The binder covered a largely hydrophobic surface of an SCP2 sterol-binding domain-containing protein from a Bacteroidota bacterium, formed by two helical stretches and the strand and loops between them.

Target sequence: MSYLWHMTLEEIQQAISERVARASDLRASVKFVLDGDKIIHVDTHQIPPKLSNEDKPADCTVRLSSDVFSDIISGRTSAATAFMFGKIKIEGNMSVALAISRLL

Starting minibinder, 64 residues: SKEAYKEFLKEVKKRRKKIEKKYKEWKDEPESKDKKETKRELRREIRKGVEAVIEGLEKLAAMD

Predicted complex (target, then binder):
């Protein structure tokens, strides 16, 4: 396998699902926009949380490349470091952004 | 608030520019004890920047 350091969209989505399931007190929606055009919308107002690839409104929108997301999930970098260097754009509710960053 | 968020982004950009400038200074210096000191200063600025991002996000979240 030539892409051992890359995660597919499905793998990223699974990783998000597992982490969000552990945050039972979070009630919010977050939309990840990967590579400018790939959507992972996470709605934790529901039990269990609902993940979707539809481009729907969210309390917080987080824009980054899938490679940067993979680096964060794998622990190769931190969300704060990636934000410091301009690799993440955050719009909307910052409490939601912070809560999500702690899950990753 | 929106004003607090804008000020937070300005601070992050200011620190990023300082780090980028220090990186260019380090990269261009000939090998010497000055270059080693510049690298230590660069590492320190990066650490301060990361801490400021974390603290800034925590303060913004507390306002919600």
């Amino acid at each position: 396998m030539s892409y051992l350091w890359h995660m597919t969209l499905e793998e990223i989505q699974q990783a998000i699902s597992e982490r969000v399931a552990r945050a039972s007190d979070l009630r919010a929606s977050v939309k990840f926009v990967l590579d400018g055009d790939k959507i992972i919308h996470v709605d934790t107002h529901q039990i269990p949380p609902k993940l979707s690839n539809e481009d729907k409104p969210a309390d917080c929108t987080v824009r980054l490349s899938s490679d940067v997301f993979s680096d964060i999930i794998s622990g190769r970098t931190s969300a704060a470091t990636a934000f410091m260097f301009g690799k993440i754009k955050i719009e909307g509710n910052m409490s939601v952004a912070l809560a999500i960053s702690r899950l990753l | 608030s929106k004003e607090a968020y804008k000020e937070f982004l300005k601070e992050v950009k200011k620190r990023r520019k300082k780090i980028e400038k220090k990186y260019k200074e380090w990269k261009d210096e000939p090998e010497s004890k000055d270059k080693k000191e510049t690298k230590r200063e660069l590492r320190r600025e990066i650490r301060k920047g990361v801490e400021a991002v974390i603290e800034g996000l925590e303060k913004l979240a507390a306002m919600d």

The binder's two helices enclosed target residues A80, T81, F83, M84 and F85, while its two ends reached target I90, M94, S95 and L98. Each round altered the best design so far, called the parent, and was judged against it. All structures and effects on binding came from computation, not experiment.

## Round 1: Y5->F and D64->Y

Together, Y5->F and D64->Y were predicted to be strongly deleterious. Binder F5 still lay against target M94 but lacked the hydroxyl that had bonded to the backbone of target I90. Binder Y64 touched target S95 without the aspartate's hydrogen bonds, and binder L60 and A61 also lost interactions. Either substitution could have been responsible, and neither was kept.

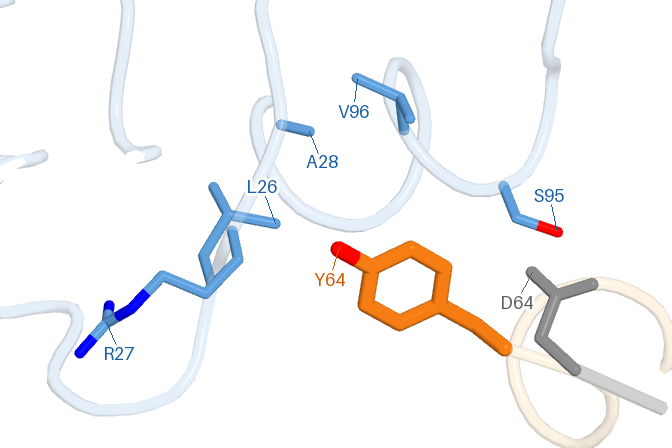
D64->Y near target S95 and V96, with the old binder laid onto the new pose, the old side chain gray, the new one orange and target residues blue. In every panel, a dashed line is a polar contact in that particular model; only those that persist from model to model count as bonds in the text.

## Round 2: V12->E

The substitution V12->E was predicted to impair binding severely. The valine had nestled against target F83 and M84, whereas the variant could not be placed reliably. Burying a carboxylate among nonpolar groups was probably too costly, and the parent stood.

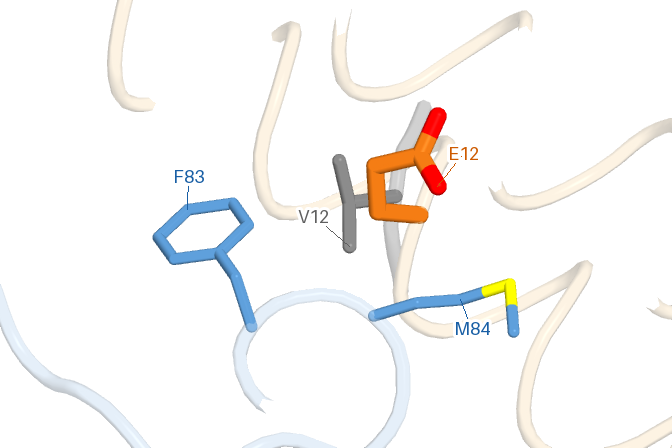
V12->E beside target F83 and M84.

## Round 3: V12->R and R15->K

Combining V12->R with R15->K was predicted to diminish binding greatly. Binder R12 retained contact with target F83 and M84 and added a hydrogen bond to the F83 backbone. However, binder R16 lost its bond to the target M84 backbone, and position 15 no longer grazed that residue. The new bond may not have repaid the cost of a bulky charge at a hydrophobic site. Both substitutions were dropped.

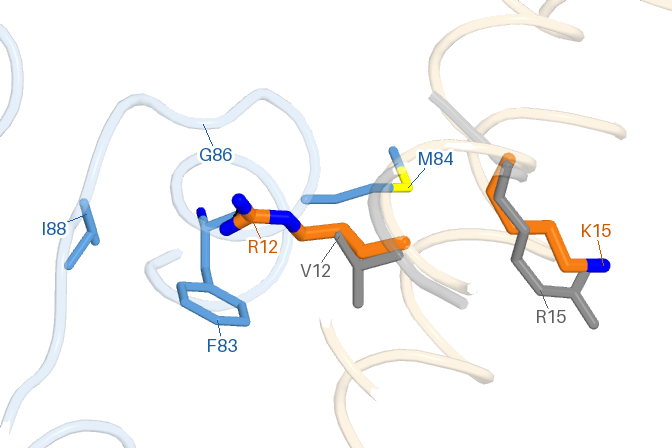
V12->R and R15->K with target F83, M84, G86 and I88.

## Round 4: Y5->W and D64->K

The pair Y5->W and D64->K was predicted to be deleterious. The tryptophan reached target F83 as well as M94 but gave up the bond to I90. The lysine rested against target N93, abandoning the bonds to S95. New surface contact apparently did not make up for lost hydrogen bonds, and the starting design remained the parent.

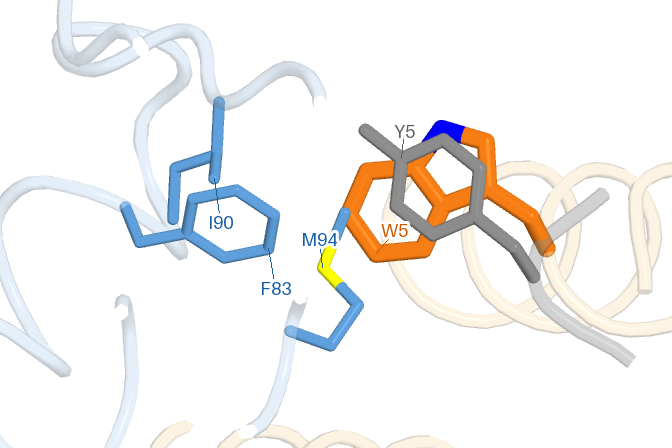
Y5->W among target F83, I90 and M94.

## Round 5: I19->A

I19->A was predicted to improve binding, and this variant became the parent. The alanine, in the first helix, still touched target F85, while binder V50 on the second helix gained contact with target A80. A smaller side chain may have let the helices settle more comfortably.

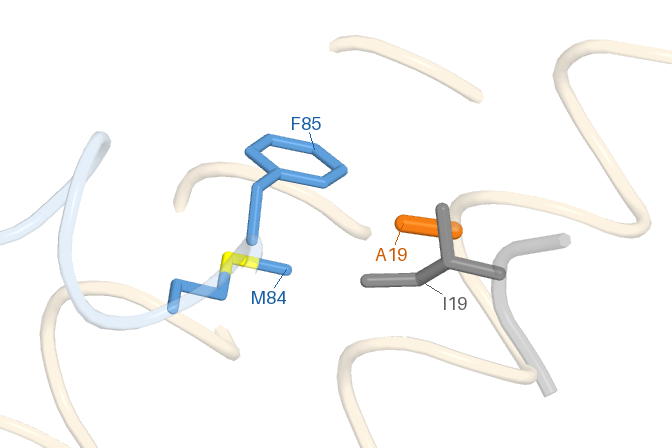
I19->A near target M84 and F85.

## Round 6: V53->M

A large loss of binding was predicted for V53->M, which was discarded. Like the valine, the methionine met target A80, F83 and M84. Binder I46 and L57 gained contacts, but L9 and V12 both parted from target F83, and V12 from M84 too. The longer side chain plausibly wedged the first helix away from the target.

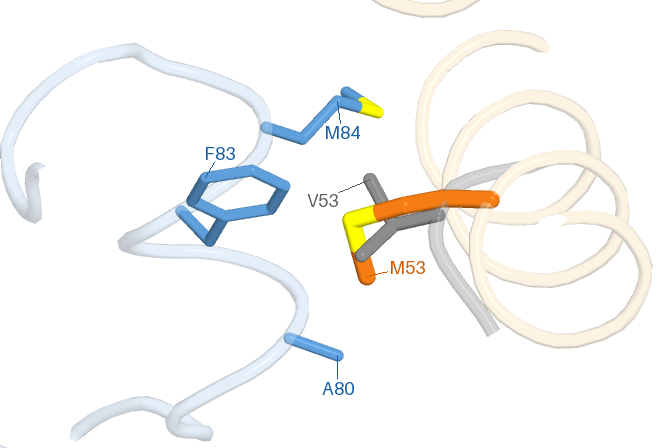
V53->M against target A80, F83 and M84.

## Round 7: F8->R and V53->I

Introducing F8->R and V53->I was predicted to be highly deleterious. Both original residues had leaned on target F83, and no dependable bound arrangement emerged for the variant. A charge replacing an aromatic ring, extra bulk at position 53, or both could have disrupted this cluster. The parent was retained.

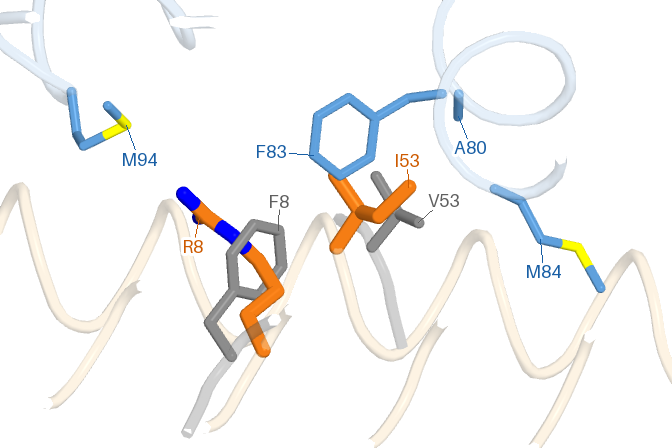
V53->I and F8->R near target A80, F83, M84 and M94, with the variant laid onto the earlier design's pose.

## Round 8: E31->S

E31->S was predicted to be neutral and was not carried forward. This binder loop position made no lasting contact with the target as either glutamate or serine, which probably explains the indifference.

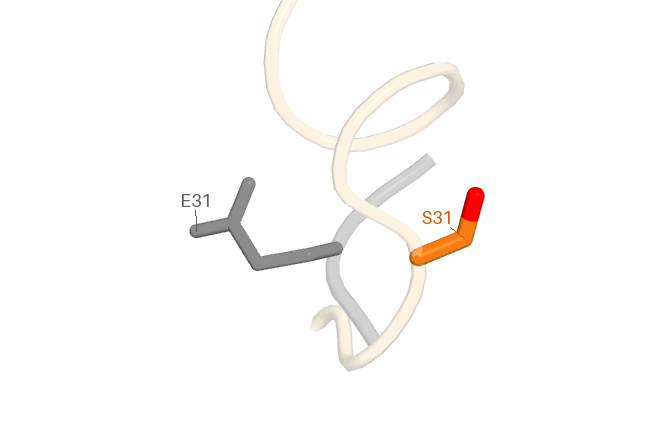
E31->S, with no target residue close enough to be drawn.

## Round 9: D64->S

With D64->S, predicted binding was essentially unchanged. In the current parent, the terminal aspartate bonded to the backbones of target M94 and S95, whereas serine bonded only to S95. A small polar residue seemed an adequate stand-in, but the parent kept D64.

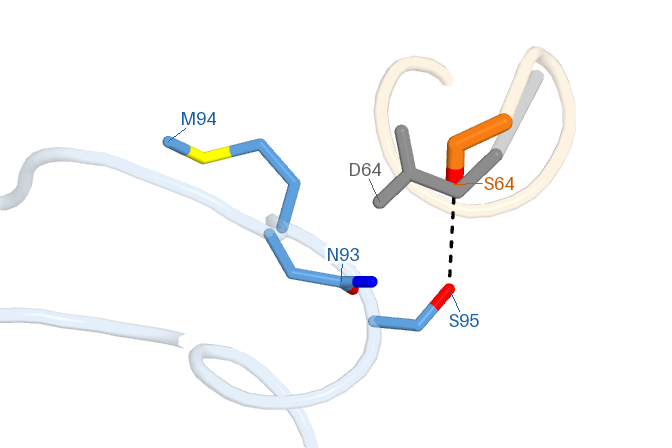
D64->S beside target N93, M94 and S95.

## Round 10: Y5->F and D64->H

Y5->F with D64->H was predicted to diminish binding, and the pair was set aside. Phenylalanine again preserved contact with target M94 while forfeiting the bond to I90. Histidine only brushed target N93 and S95, without the aspartate's backbone bonds. As in rounds 1 and 4, both ends lost hydrogen bonds at once, so their contributions could not be separated.

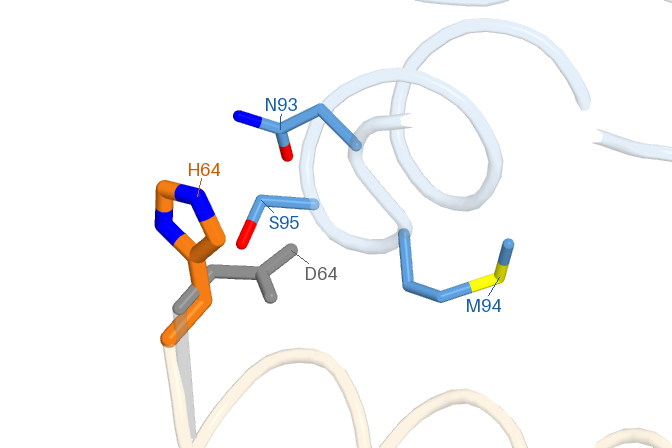
D64->H beside target N93, M94 and S95.

## Round 11: L9->M and A61->R

The substitutions L9->M and A61->R were predicted to impair binding sharply. Binder M9 maintained the leucine's contact with target F83. Binder A61 had sat against target S95 and made a backbone hydrogen bond to it, but arginine lay on target L98, near the positive R102. Binder Y5, L60 and D64 also lost interactions. Crowding and charge repulsion were plausible causes, although the arginine was never tested alone. Neither change was adopted.

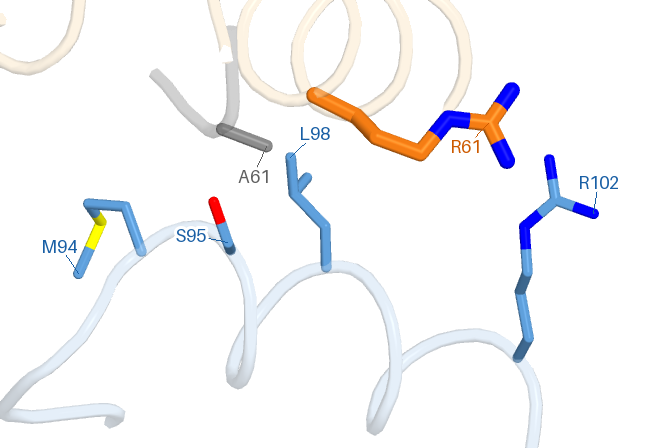
A61->R with target M94, S95, L98 and R102.

## Round 12: L9->K and E45->F

Pairing L9->K with E45->F was predicted to be very deleterious, leaving the parent in place. Lysine lost the leucine's contact with target F83, and phenylalanine lost the glutamate's faint contact with target M84. The bond from binder R16 to target M84 also disappeared, as did the contact of binder V50 with target A80. Losing a hydrophobic partner for F83 may have contributed.

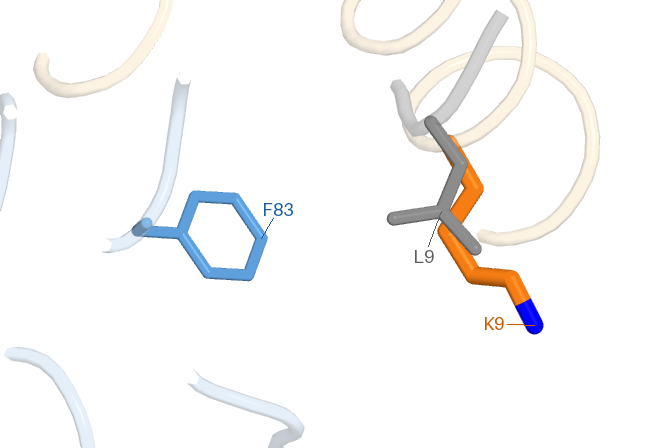
L9->K near target F83.

## Round 13: V50->A

V50->A was predicted to boost binding and joined I19->A in the parent. Valine had touched target A80 and T81, whereas alanine touched only A80. The contacts alone did not explain the gain, though less bulk may have eased a tight fit against the target helix.

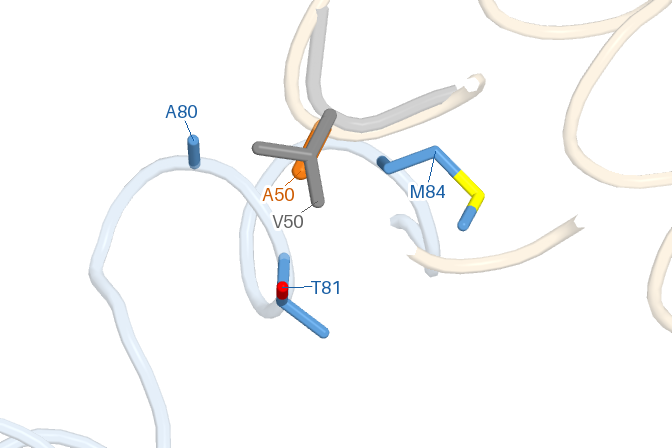
V50->A facing target A80, T81 and M84.

## Round 14: R15->Y and D64->E

Together, R15->Y and D64->E were predicted to be beneficial, and both entered the parent. Tyrosine, like arginine, merely skimmed target M84. Glutamate preserved the bonds to the backbones of target M94 and S95, added a bond to S95, and lay against N93 and M94, although binder A61 lost its own bond to S95. The longer reach of the carboxylate offered a likely explanation, but neither substitution was tested separately.

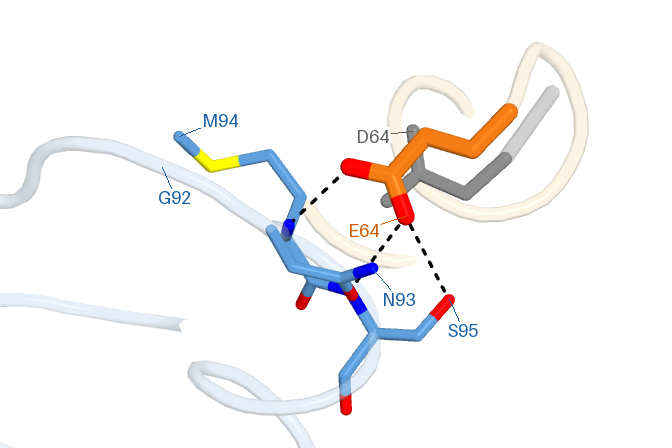
D64->E alongside target G92, N93, M94 and S95.

## Round 15: I46->V

The prediction for I46->V was neutral. Both side chains contacted target M84 and F85, suggesting that isoleucine's extra carbon added little. The parent kept I46.

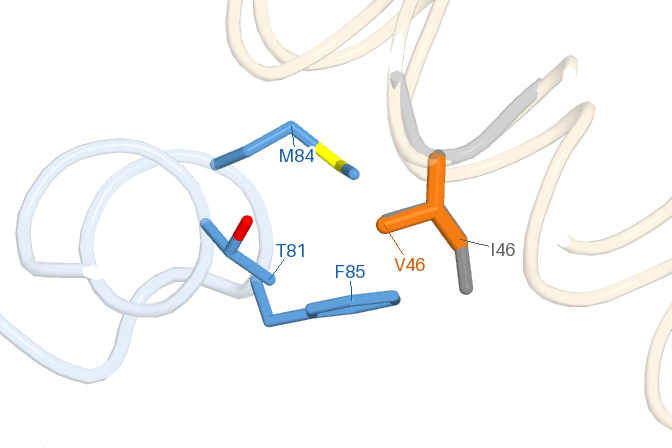
I46->V near target T81, M84 and F85.

## Round 16: G49->A

G49->A was predicted to diminish binding drastically and was rejected. Glycine had scarcely met target M84, whereas alanine pressed against it, and binder I46 lost its contact with that methionine. Binder A61 regained its bond to target S95, evidently without compensating. Although alanine usually stabilizes helices, glycine here probably left room for M84.

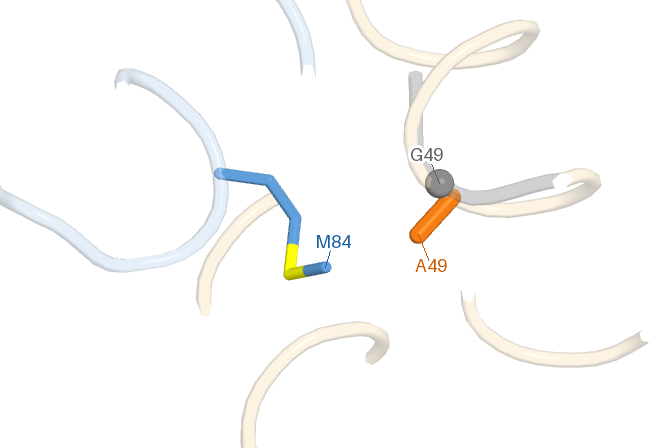
G49->A next to target M84.

## The resulting design

The best design came from round 14, carried I19->A, V50->A, R15->Y and D64->E, and was predicted to bind far better than the start.

Final sequence: SKEAYKEFLKEVKKYRKKAEKKYKEWKDEPESKDKKETKRELRREIRKGAEAVIEGLEKLAAME

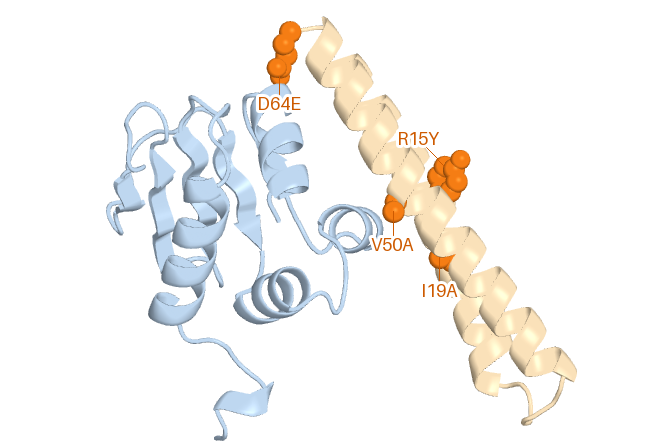
The whole final complex, with the target pale blue, the binder pale orange and side chains that differ from the start as orange spheres.

## What this target wants

The predictions favored a closely fitted hydrophobic cradle for target F83, M84 and F85, built from an aromatic residue at binder position 8 and aliphatic ones at 9, 12, 46 and 53, with either isoleucine or valine serving at 46. Around it they favored small residues: alanine at 19 and 50, and glycine at 49.

At the rim, the favored designs hydrogen-bonded to the target backbone, with binder Y5 reaching I90, R16 reaching M84, and E64 reaching M94 and S95. Serine matched aspartate at 64, so hydrogen bonding there may have mattered more than charge.

The predictions argued against a charge at binder position 12 and added bulk at 49 or 53. With less certainty, because the substitutions came in pairs, they also disfavored positive charges at 8, 9 and 61, and giving up the hydrogen bonds at 5 and 64.